A lone tryptophan, on a strand beside a methionine, marks the binding site on this bacterial 2Fe-2S iron-sulfur cluster binding domain-containing protein. Around it lie several acidic residues and a cysteine-bearing loop. Every structure and outcome here is a computational prediction, and none comes from an assay.

The target sequence: MADDTIQLEVDLDGAHHTLACGRNEPLLTAMLRLGLKAPHSCRMGECGTCMCTLLEGKVHLRNNEVLDPDDLAQGWILACQAIADTPTVKVKFPD

The starting design, an 84-residue helical minibinder: SEERRERLRKAAKFVIGMFAKKAMKKYPEYEGSRDYYFIIISTVKERIENMPSSVRPVARELLDEISEDELEALIEGYDRYVSQ

Predicted starting complex, target first:
């Protein structure tokens, strides 16, 4: 395994950020570790405060007690539970 | 379930506070007018329609009878979480 990180692009409040995110690191964890003030509360997949839309790439959620199948089909994810499945992931937080 | 609905209320409250603060920044010229909170709440109602289907009904319910004091509390809650 040569690839330890993926490229995470984040649209937050109209500003675009590019971050390195670990292959098994939740997207929110990478954002907070690198100083980006992304919305969150429980960080457990239970409240939805970290919800954002997936614009590029694929993820899987470790836990999801908030988003229903229609939300997932429309691209909604929980940043605190999302693990990247592709080398590039782009997300947008509600604004 | 009731626990899930309460957790969705947390998400809805956060989103309402966020959209309300952004609307207040967009319409500072109306601050102090009698229509100010109506303009803010109307703007927030438009914005919540783009949220997940799981969140929208809860957000609508919260907005339907929201007082000015309740709206201000949600804005303060948003500010507190973002500034930490």
């Amino acid at each position: 395994m040569a690839d330890d990180t993926i490229q995470l692009e984040v649209d937050l409040d109209g500003a675009h950020h590019t971050l390195a995110c670990g292959r098994n690191e939740p997207l929110l964890t990478a954002m907070l570790r690198l100083g980006l003030k992304a919305p969150h509360s429980c960080r457990m997949g239970e409240c939805g405060t970290c919800m954002c839309t997936l614009l590029e790439g694929k993820v899987h959620l470790r836990n999801n007690e908030v988003l229903d199948p229609d939300d997932l089909a429309q691209g909604w994810i929980l940043a605190c539970q999302a693990i990247a499945d592709t080398p590039t992931v782009k997300v947008k937080f509600p604004d | 379930s009731e626990e899930r609905r309460e957790r969705l209320r947390k998400a809805a409250k956060f989103v309402i506070g966020m959209f309300a603060k952004k609307a207040m920044k967009k319409y500072p010229e109306y601050e102090g007018s009698r229509d100010y909170y109506f303009i803010i709440i109307s703007t927030v109602k438009e914005r919540i329609e783009n949220m997940p289907s799981s969140v929208r009904p809860v957000a609508r319910e919260l907005l339907d009878e929201i007082s000015e004091d309740e709206l201000e509390a949600l804005i303060e809650g948003y500010d507190r979480y973002v500034s930490q």

At the outset, the binder's first helix lies along the target's loops, with Phe14 against target Pro39 and Thr49. Binder Arg47 holds the target's terminal Asp95, and the binder's Met51 and Pro52 cover the target's Met51 and Trp76. Each step edits the best design so far, the parent.

## Step 1: Phe14, Phe19 and Val82

Judged against the parent, F14L+F19L+V82I confers diminished predicted binding. In the first helix, Leu14 keeps target Thr49 and finds Cys47 but gives up Pro39, while Leu19 loses the phenylalanine's contact with target Asp95. Ile82, in the fourth helix, only grazes the target. Binder Arg47 also loses its salt bridge to Asp95. Leucine may lack the reach of the rings, though the edits cannot be separated. The parent stays.

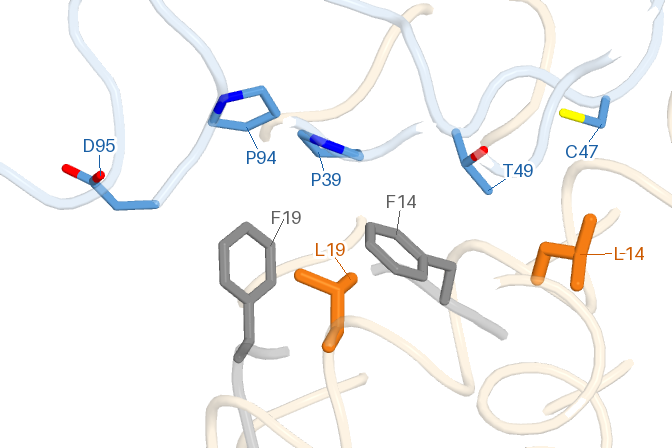
F14L and F19L near target Pro39, Cys47, Thr49 and Asp95, with old side chains gray, new ones orange and target residues blue. These views use one predicted model apiece and draw its polar contacts as dashes; a bond that most other predictions lack is treated as absent in the text.

## Step 2: Tyr81 and Ser83

With Y81A+S83N in place, the binder appears in the model to outbind the parent. Tyr81, in the fourth helix, has no steady contact, whereas Ala81 makes a backbone-to-backbone hydrogen bond with target His40. Asn83, in the tail, brushes target Lys37 just as serine does. Removing the ring plausibly lets the two main chains meet. Both edits carry forward.

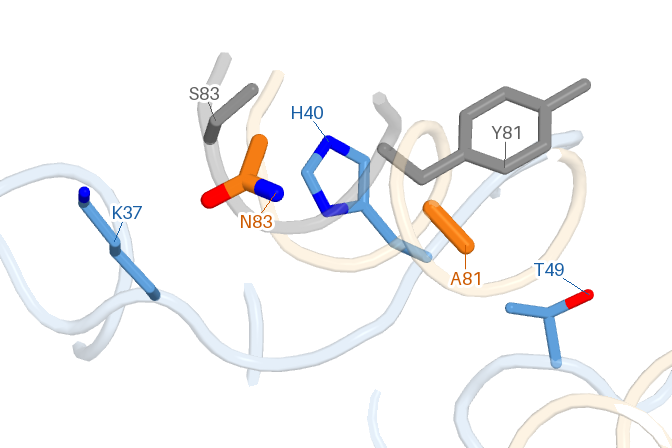
Y81A and S83N beside target Lys37, His40 and Thr49.

## Step 3: Glu3

The model estimates that E3M boosts binding. Neither side chain at this first-helix position steadily touches the target, so contacts do not explain the gain. Shedding a negative charge may help against an acidic partner. Met3 joins the parent.

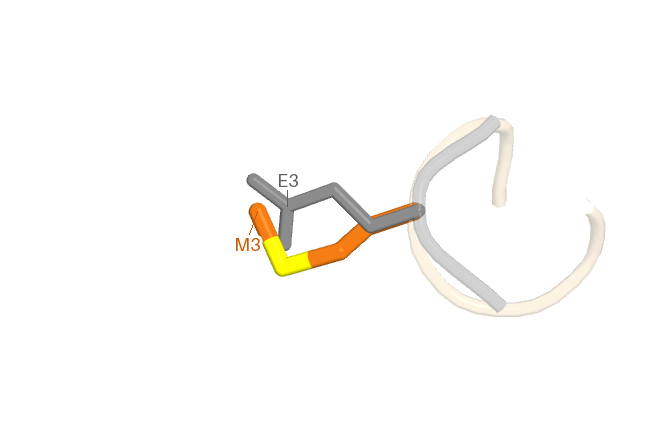
E3M, with no target residue close enough to draw.

## Step 4: Arg47

The R47H variant, modelled on the target, is seemingly a much weaker binder. Arginine reaches from the second helix to hydrogen-bond with the backbone of target Asp95; the shorter, mostly neutral histidine hardly gets there. The binder's Met51 also comes away from target Met51, Trp76 and Pro94, despite new packing by binder Val15 and Phe19. A long, basic side chain seems to keep this region seated. Arg47 stays.

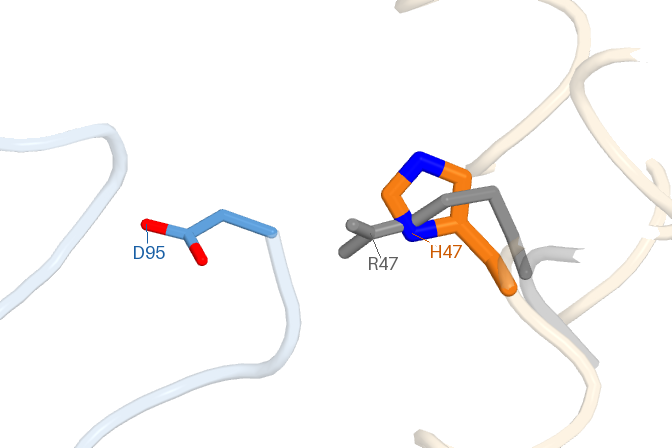
R47H beside target Asp95.

## Step 5: Arg4, Lys22 and Met51

By prediction, R4F+K22M+M51Y probably leaves the binder holding far less tightly. No reliable pose emerges, so only the parent's contacts can be read. Arg4 donates a hydrogen bond to the backbone of target Val66, Lys22 pairs with target Asp13, and Met51 nestles against target Met51, Trp76 and Pro94. The edits remove two polar anchors and replace a flexible side chain with a rigid ring. Any of these could be responsible, and none is kept.

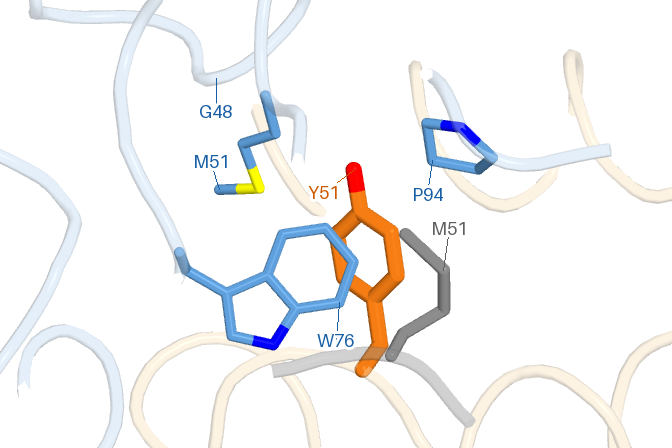
M51Y among target Gly48, Met51, Trp76 and Pro94.

## Step 6: Lys10, Tyr27 and Glu68

Predicted binding with K10H+Y27I+E68P improves. His10, in the first helix, rests on target Cys47 as the lysine does. Loop position 27 and fourth-helix position 68 have no steady target contact before or after. The contacts leave the gain unexplained, and no single edit can claim it. All three enter the parent.

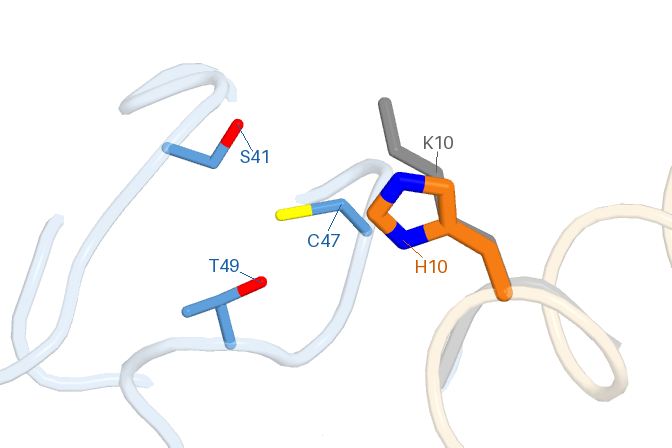
K10H near target Ser41, Cys47 and Thr49.

## Step 7: Tyr36 and Lys45

Against the parent, Y36E+K45R confers essentially no change in computed binding. Both positions lie in the second helix, and neither engages the target with either side chain, which fits their tolerance. The parent is retained.

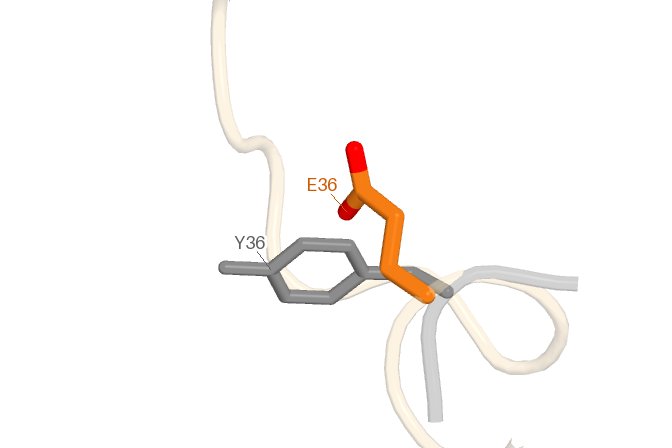
Y36E, with no target residue within drawing range.

## Step 8: His10 and Met51

With H10F+M51D, the binder is predicted to underperform the parent badly, and its placement becomes uncertain. In the parent, His10 lies on target Cys47 and binder Met51 covers the patch around target Trp76. Burying a carboxylate on that nonpolar surface should be costly, making Asp51 the natural suspect, although Phe10 may contribute. Both are dropped.

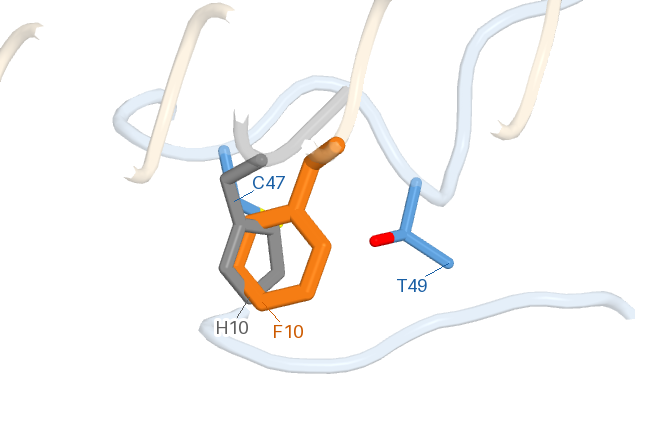
H10F beside target Cys47 and Thr49.

## Step 9: Lys22, Pro52 and Val82

The calculation has K22R+P52L+V82D diminishing binding sharply, with no trustworthy pose. The parent's Pro52 fits against target Met51, Leu67, Asp71 and Trp76, and its Val82 now leans on target Pro39. Leucine could loosen the binder's loop, and aspartate is a poor partner for a proline ring. Arg22 keeps the charge that pairs with target Asp13, but its own effect is unknown. The parent stands.

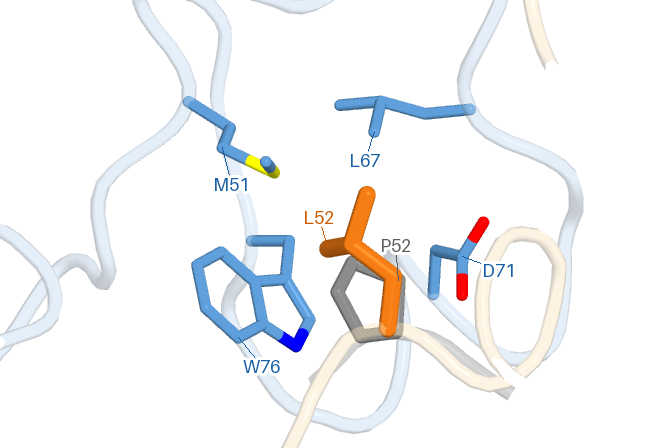
P52L among target Met51, Leu67, Asp71 and Trp76.

## Step 10: His10 and Asn83

Modelled in the complex, H10A+N83S looks like a weaker binder. Alanine scarcely reaches target Cys47, which histidine covers, while the restored Ser83 skims target Lys37 as asparagine does. Lost packing at position 10 is the visible explanation, though a cost from the tail edit remains possible. His10 and Asn83 stay.

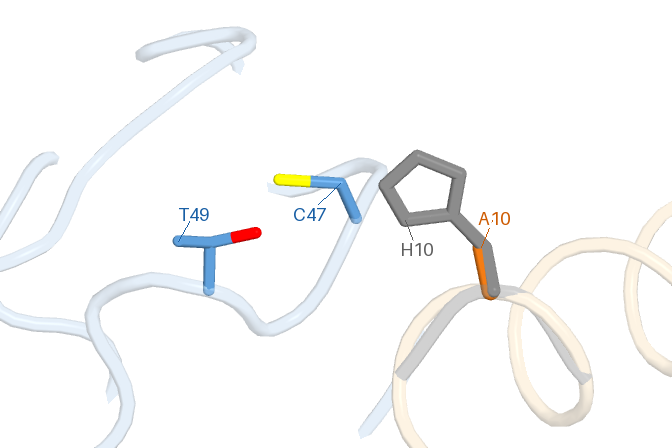
H10A beside target Cys47 and Thr49.

## Step 11: Met18 and Ala81

M18W+A81E is expected to leave the binder bound far less tightly. Trp18, in the first helix, keeps methionine's contact with target Pro94 and adds Pro39. Glu81 hydrogen-bonds to target Ser41, but the main-chain bond to His40 disappears, as does the packing of binder Val82 on Pro39. The larger side chains may displace the binder's fourth helix, at a price their new contacts cannot repay. Neither is kept.

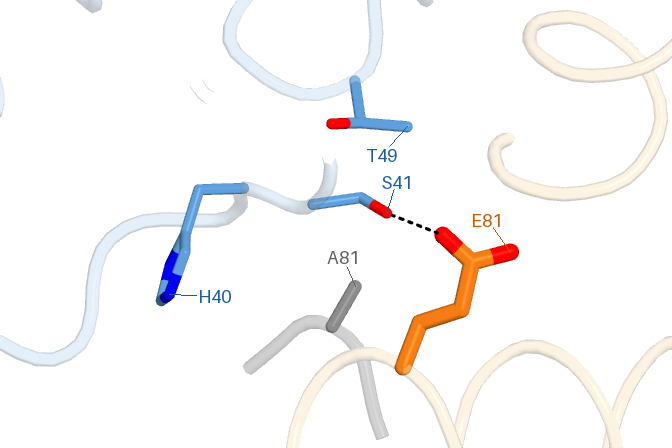
A81E near target His40, Ser41 and Thr49.

## Step 12: Ser42, Arg47 and Asn50

Computed binding with S42R+R47K+N50K roughly holds. Along the second helix, position 42 remains clear of the target and position 50 still only brushes target Trp76. Lys47 preserves the hydrogen bond to the backbone of target Asp95, though not the salt bridge arginine makes in this parent. Set beside the histidine result, this suggests that reaching the backbone matters more, unless the added charges are compensating. The parent is unchanged.

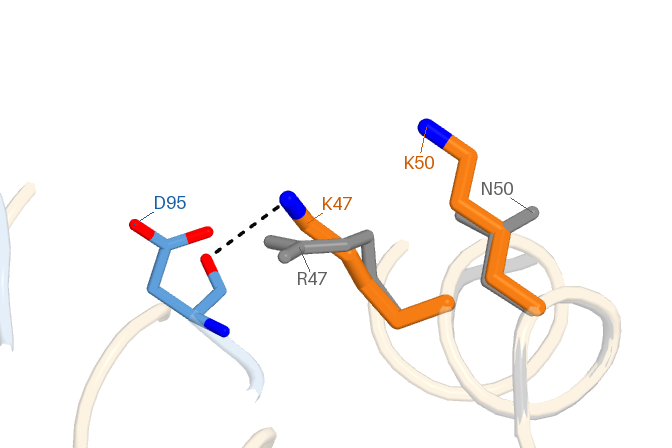
R47K and N50K, shown with target Asp95.

## Step 13: Phe14 and Met18

Relative to the parent, F14V+M18Y confers greatly diminished binding in the model. Val14 retains target Thr49 but loses Pro39, and Tyr18 merely skims target Asp13, Pro94 and Asp95, where methionine sits firmly on Pro94. Among other shifts, binder Arg7 loses its salt bridge to target Glu46. Both smaller replacements for Phe14 miss Pro39, suggesting that the ring is needed to span this surface, although neither is tested alone. The edits are discarded.

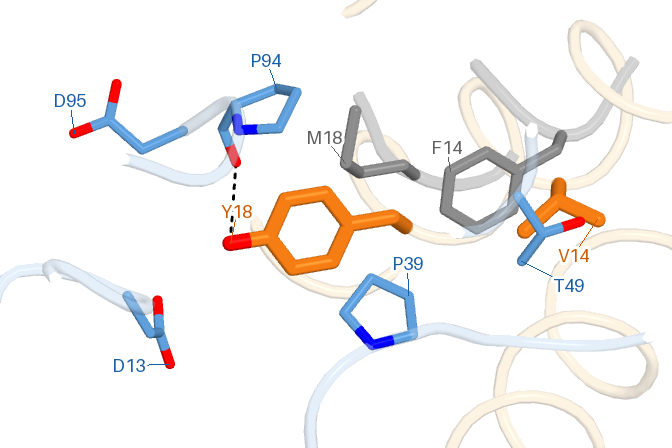
F14V and M18Y near target Asp13, Pro39, Thr49, Pro94 and Asp95.

## Step 14: Ala81 and Gln84

With A81M+Q84L, the modelled binder falls far short of the parent. Met81 lies against target Ser41 and Thr49 but forfeits the main-chain bond to His40. The terminal Gln84 both touches His40 and hydrogen-bonds to its backbone; leucine has no side-chain donor and makes only glancing contact. The added nonpolar packing seems a poor exchange for those bonds. The parent remains.

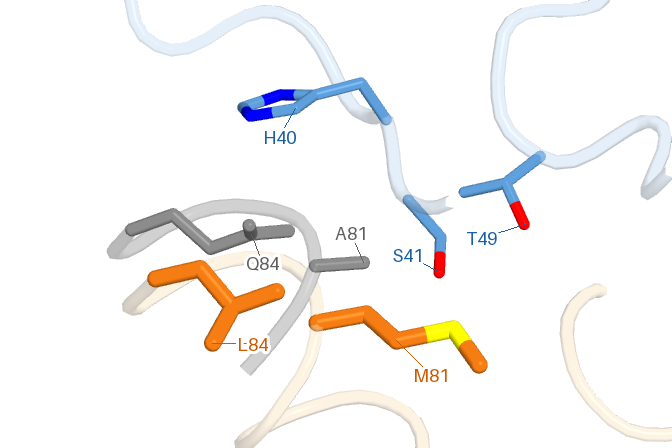
A81M and Q84L beside target His40, Ser41 and Thr49.

## Step 15: Glu61

The model estimates that E61R does not appreciably change binding. This third-helix position has no steady target contact with either residue. Even a charge reversal passes unnoticed here, so making the binder more positive is no general recipe. Glu61 stays.

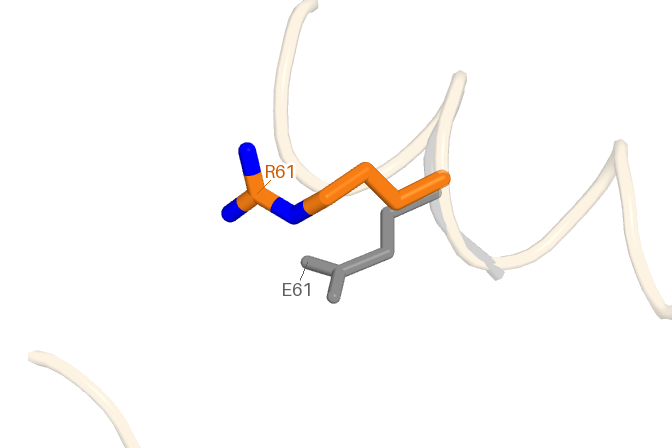
E61R, with no target residue near enough to show.

## Step 16: Pro52

In the model, P52D is seemingly a far weaker binder, and it cannot be placed with confidence. As a single edit, it isolates the proline that fits against target Met51, Leu67, Asp71 and Trp76. Aspartate would put a charge on that largely nonpolar patch, next to the like charge of Asp71. It may also relax the loop that presents binder Ser53 and Ser54 to Asp71. Pro52 is retained.

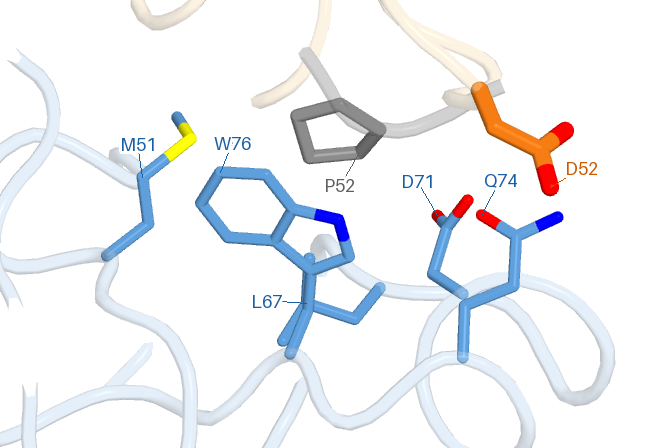
P52D, laid onto the earlier design's pose, among target Met51, Leu67, Asp71, Gln74 and Trp76.

## The resulting design

The best design is the parent from step 6, carrying E3M+K10H+Y27I+E68P+Y81A+S83N. It is predicted to bind far better than the starting design, with a confidently modelled interface.

Its sequence: SEMRRERLRHAAKFVIGMFAKKAMKKIPEYEGSRDYYFIIISTVKERIENMPSSVRPVARELLDEISPDELEALIEGYDRAVNQ

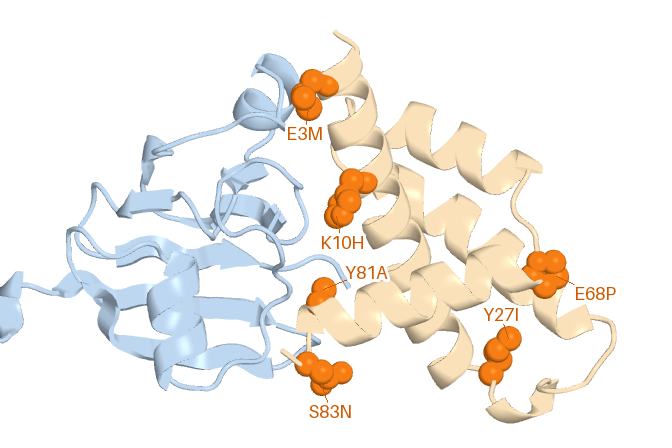
The whole final complex, with the target pale blue, the binder pale orange and side chains that differ from the start as orange spheres.

## What this target wants

The predictions favor a nonpolar Met51–Pro52 loop on the binder over the target's Trp76 and Met51, followed by Ser53 and Ser54 hydrogen-bonding to target Asp71. Binder position 47 needs arginine, or perhaps lysine, to reach the backbone of target Asp95.

Along the binder's first helix, they favor Phe14 across target Pro39 and Thr49, Met18 on Pro94, Phe19 on Asp95, and enough side chain at position 10 to cover Cys47. Basic residues complete that face, with Arg4 on the backbone of target Val66, Arg7 paired with Glu46 and Glu65, and Lys22 with Asp13. At the binder's far end, a small Ala81 and a polar Gln84 engage the backbone of target His40, while Val82 rests on Pro39.

The clearest things to avoid are aspartate at binder position 52 and histidine at 47. On the weaker evidence of combined edits, the predictions also disfavor replacing binder Met51, shrinking Phe14, putting aromatic rings at 18, or enlarging Ala81.